Engineer: An arginine projects from the strands at this site on Ten1, our target from Schizosaccharomyces pombe.

The target sequence is: MDSAKLIFINQINDCKDGQKLRFLGCVQSYKNGILRLIDGSSSVTCDVTVVLPDVSIQKHEWLNIVGRKRQDGIVDVLLIRSAVGINLPRYRQMVSERQKCD

The starting nanobody is: QVQLQESGGGLVQPGGSLRLSCAASGFTFSDYYMSWVRQAPGEGREWVSDIFPGNGRTYYADSVKGRFTIARDNVKNTLYLLMDSLKSDDTAVYYCARRKRGIYDSDDFYDHWGQGTQVTVSS

Backbone model:
């Protein structure tokens, strides 16, 4: 249906404008509804003003994001899931394997 | 009590236009993303369009881009879908849906749905 493309943060710039994306990222900063996420050396800026009125996001927390890519590379967030306890190496392997089948 | 009530559906000829409305009550409408989702006979639900609170950004499915316009009026607590250049493939029940906010453990994006309004485009 309206399924999100499963990607790594370093692939966001290759996606077309308006593309619905799902990715995992680690909180670098959160201020005024703007969330900066990193994965390794890659980063993305996310606008969460609509979906996350609570300011209780902690630096270094891992989040699973669904959102739409903007023309300027910012992601308009539609959904945030906690990724507490996620096995990062297994998750990354899963993403890579899913992308080979796409 | 959260309520969403769609209206404005009907029978139109190909190339025609309709405006759908969704009256919202029981919540702070201006705080929520709202969506239109449609379901054709024998088909699954198909996302049509999203709109940010406060007449913010809008997004459209490729199948309707350029023909449909989503809009909201936060004073009247009403969501709209302006549909132009209608074609037979647009025949469906159209639902107004409220998107969830916050952090949660499920992929269920919507917590409330209207009853739907039928749009029929006769060839």
């Amino acid at each position: 249906m309206d399924s999100a493309k499963l990607i790594f943060i370093n692939q966001i710039n290759d996606c077309k404008d308006g593309q619905k994306l799902r990715f995992l990222g680690c909180v670098q900063s959160y201020k005024n509804g703007i969330l900066r996420l990193i994965d390794g050396s890659s980063s993305v800026t996310c606008d969460v003003t609509v979906v996350l009125p609570d300011v209780s996001i902690q630096k270094h927390e891992w989040l699973n994001i669904v959102g739409r890519k903007r023309q300027d590379g910012i992601v308009d967030v539609l959904l945030i899931r906690s990724a507490v306890g996620i096995n990062l190496p297994r998750y990354r392997q899963m993403v890579s394997e899913r992308q080979k089948c796409d | 009590q959260v309520q969403l009530q769609e209206s404005g559906g009907g029978l139109v000829q190909p190339g025609g236009s309709l405006r759908l409305s969704c009256a919202a009550s029981g919540f702070t409408f201006s705080d929520y993303y709202m969506s239109w989702v449609r379901q054709a006979p024998g088909e699954g639900r198909e996302w049509v369009s999203d709109i940010f609170p406060g007449n913010g950004r809008t997004y459209y499915a490729d199948s309707v881009k350029g023909r449909f316009t989503i809009a909201r009026d936060n004073v009247k607590n009403t969501l709209y879908l302006l549909m132009d250049s209608l074609k037979s493939d647009d025949t469906a029940v159209y639902y107004c849906a409220r998107r969830k906010r916050g952090i949660y453990d499920s992929d269920d994006f919507y917590d409330h749905w209207g009853q739907g309004t039928q749009v029929t485009v006769s060839s």

Analyst: That is target Arg68, which lies near a hydrophobic patch including Val50 and Leu78. All structures here are computed, and every verdict on binding comes from prediction, not measurement. Numbering is sequential along each chain, with no antibody scheme.

Engineer: What does isoleucine in place of Tyr33, in the binder's CDR1, do?

Analyst: Predicted binding is about unchanged, so the starting design remains the incumbent. Tyrosine touches target Val50, Val51, Val77 and Leu78 and hydrogen-bonds to the Val77 backbone. Isoleucine keeps only Val50, but new contacts elsewhere with target Met1 may compensate.

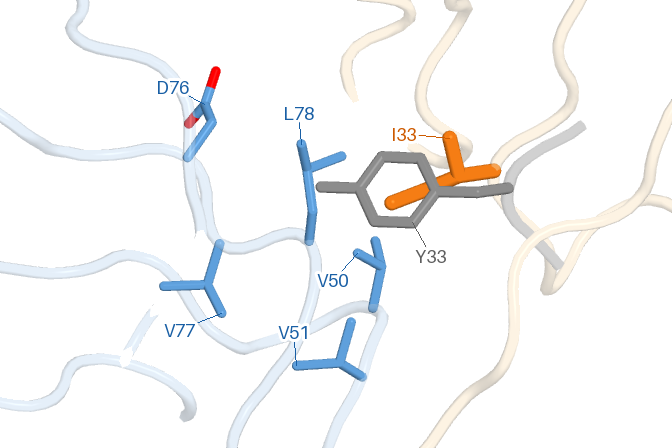
Isoleucine (orange) in place of Tyr33 (gray), with target Val50, Val51, Val77 and Leu78 (blue). Dashes in these pictures mark polar contacts in a single prediction; the discussion ignores those that don't recur across predictions.

Engineer: And tryptophan in place of Tyr33?

Analyst: The predicted effect is negative. The binder cannot be placed reliably, perhaps because the larger ring fits poorly where tyrosine sits.

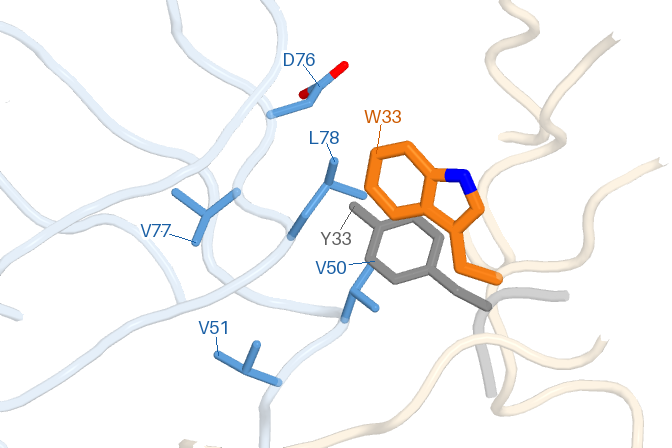
Tryptophan in place of Tyr33, with target Val50, Val77 and Leu78.

Engineer: In CDR3, what about methionine in place of Ile103?

Analyst: It is inferior by the score. Isoleucine rests against target Leu52, Ile80, Arg81 and Ser82, while methionine yields no dependable structure. A branched, less flexible side chain may suit that surface.

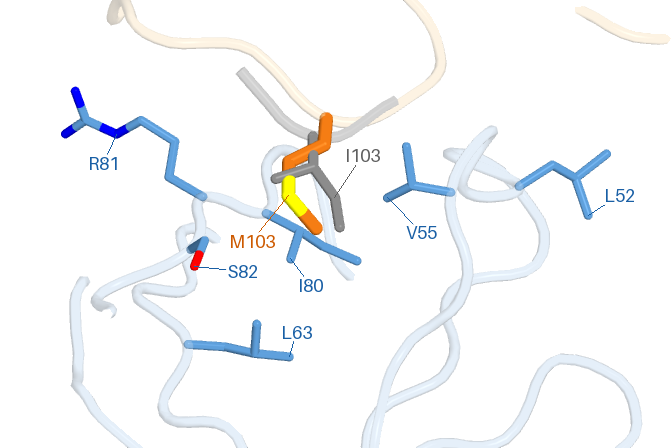
Methionine in place of Ile103, with target Leu52, Ile80, Arg81 and Ser82.

Engineer: Next door, leucine in place of Tyr104?

Analyst: Predicted binding is improved, and this becomes the incumbent. Both residues form a backbone hydrogen bond with target Ile80, but leucine adds hydrophobic contact with Leu79, a plausible reason. Binder Arg99 gains a hydrogen bond to the target's Leu78 backbone, while binder Tyr33 and Ile103 shed some contacts.

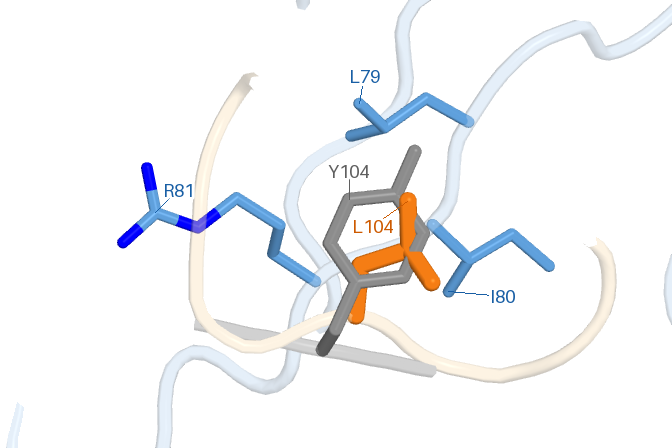
Leucine in place of Tyr104, with target Leu79, Ile80 and Arg81.

Engineer: How does asparagine in place of Asp50, in CDR2, fare?

Analyst: It is far less likely to bind, by the model. Aspartate forms a salt bridge with target Arg68, and the variant has no trustworthy placement. Asparagine is similar in size but neutral, which suggests the charge matters.

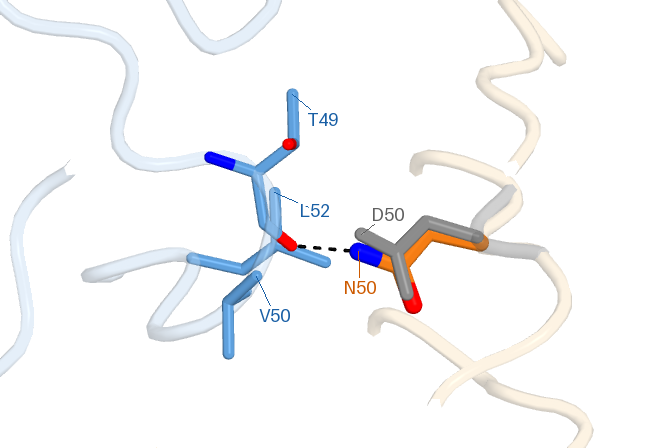
Asparagine in place of Asp50, with the old binder overlaid on the new pose and target Thr49, Val50 and Leu52 drawn.

Engineer: And tyrosine in place of Phe109, in CDR3?

Analyst: The predicted effect is positive, and the mutation is kept. Phenylalanine lies against target Lys20, Val66 and Leu79. Tyrosine retains Leu79 and hydrogen-bonds to Lys20, which seems to favor a polar partner.

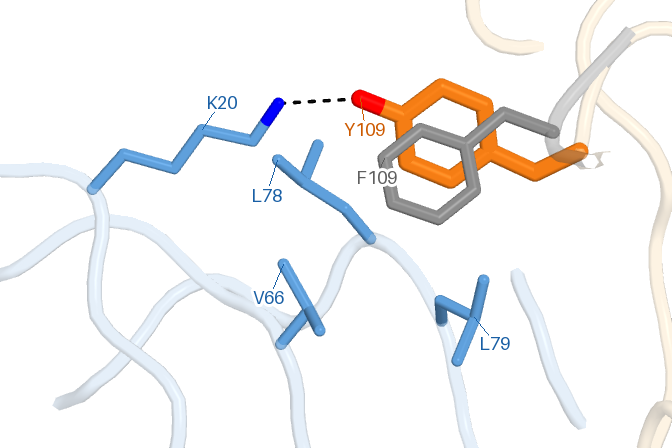
Tyrosine in place of Phe109, with target Lys20, Val66 and Leu79.

Engineer: In the same loop, alanine in place of Asp107?

Analyst: Predicted binding is sharply reduced. Aspartate pairs with target Arg22 and Arg81, whereas alanine only grazes Arg81. Losing those salt bridges is the likely cause, though binder Tyr109 also loses its hydrogen bond.

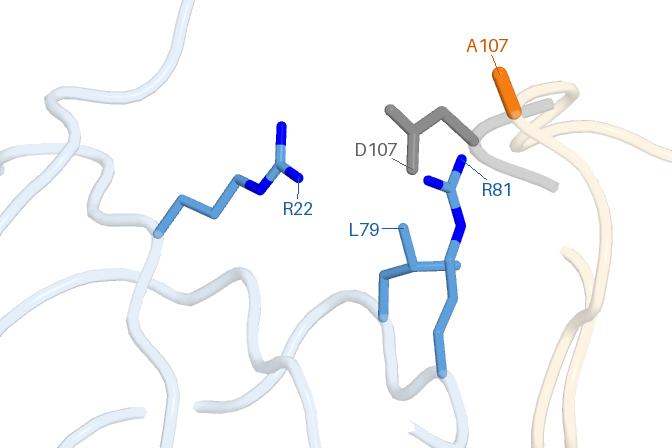
Alanine in place of Asp107, with target Arg22 and Arg81.

Engineer: What does isoleucine in place of Tyr33 do on this incumbent?

Analyst: Now it is superior by the score and carries forward. Isoleucine keeps target Val50 and gives up Leu78, which doesn't explain the gain. Tyrosine has already lost its hydrogen bond to target Val77 here, so replacing it may cost less.

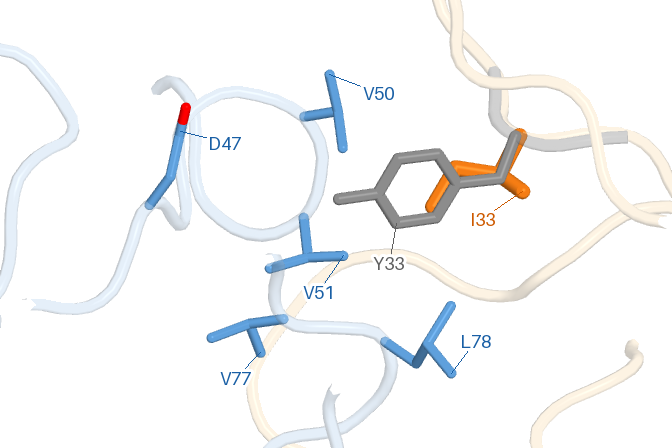
Isoleucine in place of Tyr33, with target Val50 and Leu78.

Engineer: Suppose one step combines phenylalanine in place of Tyr59, in CDR2, with glycine in place of Ile103 and tyrosine in place of Leu104?

Analyst: The predicted effect is strongly negative, with no reliable complex. The replaced residues supply a hydrogen bond to target Asp76, packing around Ile80 and contact with Leu79, respectively. This step cannot apportion the blame.

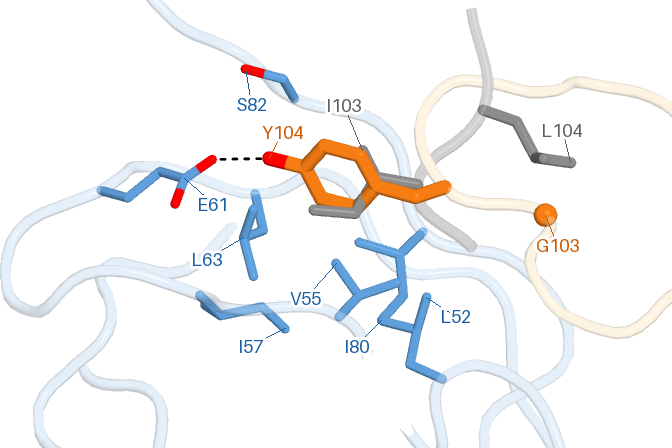
Tyrosine in place of Leu104 and glycine in place of Ile103, with target Leu52, Val55, Ile80 and Ser82.

Engineer: And tyrosine in place of Leu104 alone?

Analyst: That is far inferior by the score. The backbone bond to target Ile80 survives, but the Leu79 contact goes, again suggesting that leucine fits better. Binder Tyr109 also loses its hydrogen bond, and binder Arg99 sits near the like charges of target Lys20 and Arg68.

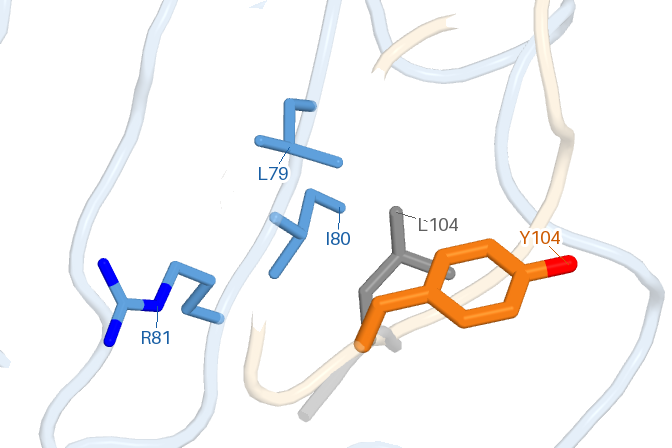
Tyrosine in place of Leu104, with target Leu79, Ile80 and Arg81.

Engineer: What about valine in place of Pro53, in CDR2?

Analyst: It is more likely to bind, by the model, and becomes the incumbent. Proline touches target Val50, while valine has no consistent partner. The benefit may be indirect, since binder Ile33 now reaches target Leu78 and binder Tyr109 leans on target Lys20.

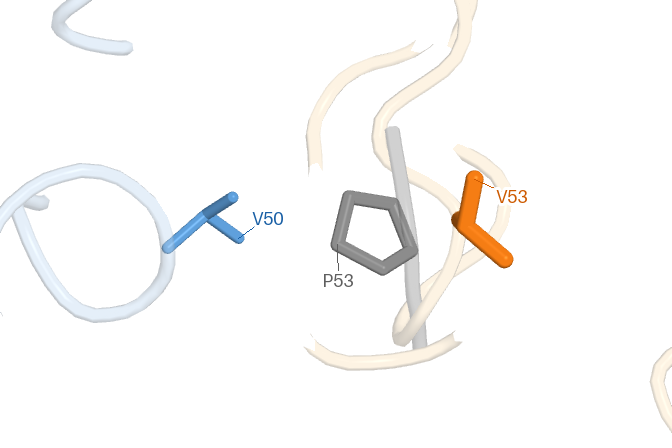
Valine in place of Pro53, with target Val50.

Engineer: And phenylalanine in place of Tyr59 by itself?

Analyst: Predicted binding is greatly reduced, and the binder's position becomes uncertain. Tyrosine contacts target Gly18, Arg68 and Asp76, hydrogen-bonding to that aspartate. Phenylalanine lacks only the hydroxyl, so that bond is probably important.

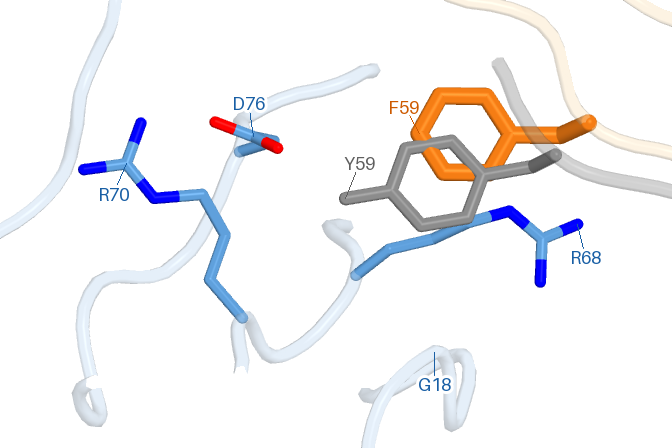
Phenylalanine in place of Tyr59, with target Gly18, Arg68 and Asp76.

Engineer: Across CDR2 and CDR3, how about histidine in place of Arg57, aspartate in place of Ser106 and glutamate in place of Tyr109?

Analyst: The predicted effect is positive, and all three are kept. Histidine trades a salt bridge with target Asp76 for a hydrogen bond and removes a like charge beside Arg70. Glutamate exchanges packing on target Lys20 and Leu79 for a salt bridge to Lys20, while position 106 stays peripheral. Binder Asp50 and Asp62 gain salt bridges to target Arg68 and Lys16, respectively. Better charge matching is plausible, but no mutation is isolated.

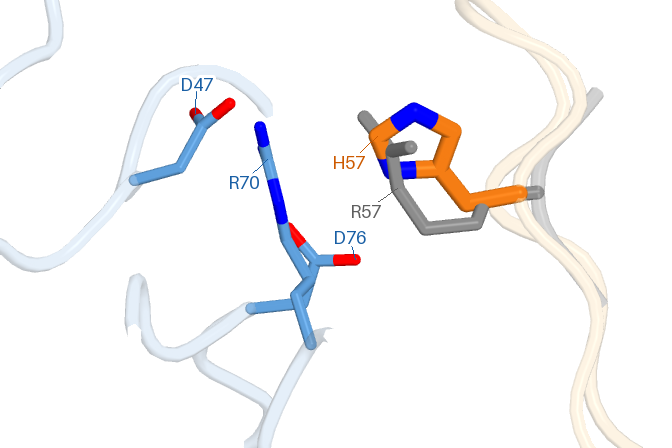
Histidine in place of Arg57, with target Arg70 and Asp76.

Engineer: Then arginine in place of His57, serine in place of Asp106 and phenylalanine in place of Glu109?

Analyst: The combination is much less likely to bind, by the model. Arginine regains its salt bridge to target Asp76 but again sits beside Arg70. Serine makes scant contact, and phenylalanine touches target Leu79. The salt bridges to target Lys20, Arg68 and Lys16 vanish, consistent with the charge argument.

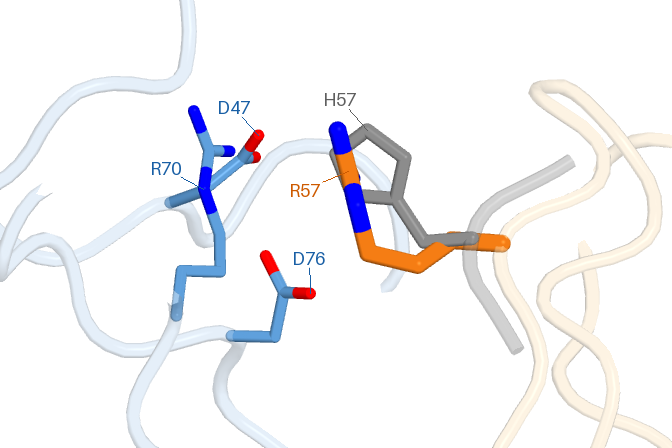
Arginine in place of His57, with target Arg70 and Asp76.

Engineer: What does valine in place of Phe52, in CDR2, do?

Analyst: It is markedly inferior by the score. The ring spans target Val50, Asp76, Val77 and Leu78. Valine reaches only Val50 and appears too small to cover the patch.

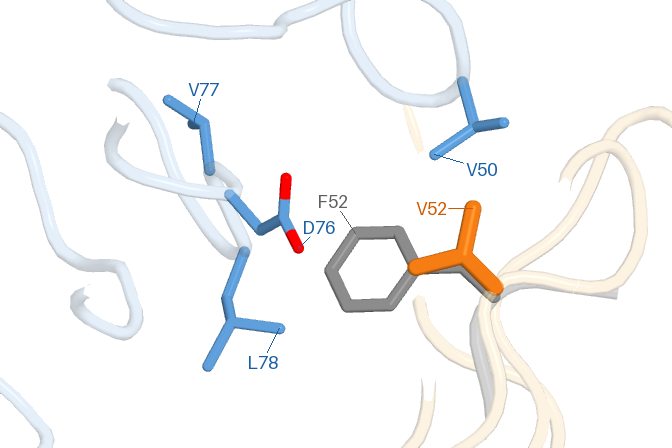
Valine in place of Phe52, with target Val50, Asp76, Val77 and Leu78.

Engineer: And arginine in place of Asn55, also in CDR2, with tryptophan in place of Tyr59 and tyrosine in place of Glu109?

Analyst: Predicted binding is steeply reduced, with no credible arrangement to inspect. Asparagine only brushes target Asp47, but the other two replaced residues bond to target Asp76 and Lys20. Disturbing those bonds or adding positive charge could be responsible.

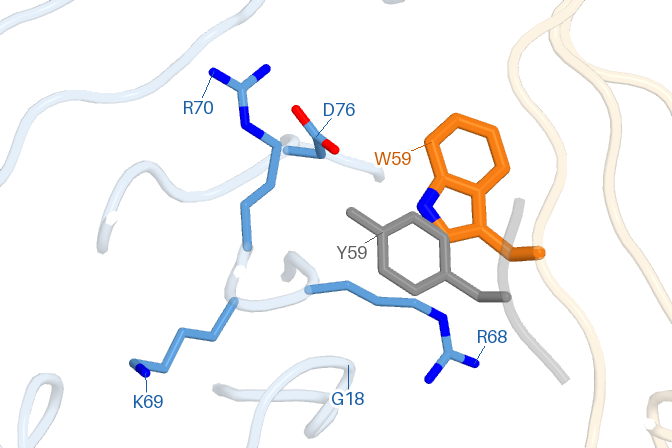
Tryptophan in place of Tyr59, with target Gly18, Arg68 and Asp76.

Engineer: Which design ranks best overall?

Analyst: The incumbent carrying Ile33, Val53, His57, Leu104, Asp106 and Glu109. It is far superior to the start by the score, and its interface is predicted with confidence.

Its sequence is: QVQLQESGGGLVQPGGSLRLSCAASGFTFSDYIMSWVRQAPGEGREWVSDIFVGNGHTYYADSVKGRFTIARDNVKNTLYLLMDSLKSDDTAVYYCARRKRGILDDDDEYDHWGQGTQVTVSS

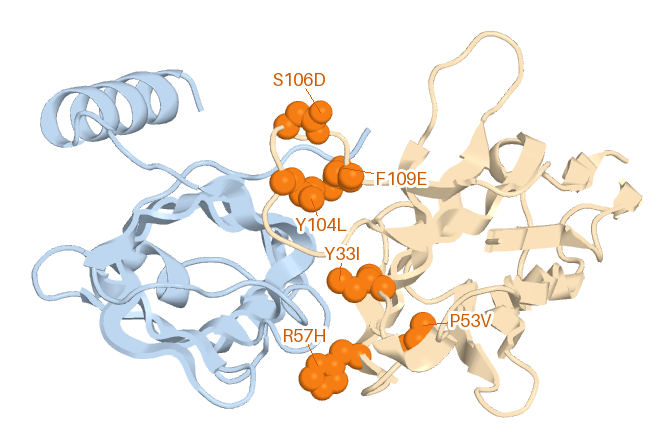
The final complex, with the target pale blue, the binder pale orange and side chains differing from the start as orange spheres.

Engineer: So what does this target want from a binder?

Analyst: The predictions favor acidic side chains facing its basic ones: binder Asp50 at target Arg68, Asp107 at target Arg22 and Arg81, and probably Glu109 at target Lys20, though that mutation never appears alone. They favor hydrophobic cover too, with the binder's Phe52 ring over target Val50 and Leu78, branched Ile103 against target Ile80, and Leu104 on target Leu79. Binder Tyr59 offers a hydroxyl to target Asp76, while the value of isoleucine at binder position 33 depends on the surrounding sequence.

In the binder, the predictions argue against neutralizing Asp50 or Asp107, shrinking Phe52 to valine, or removing the Tyr59 hydroxyl. They also disfavor tryptophan at 33, methionine at 103 and tyrosine at 104.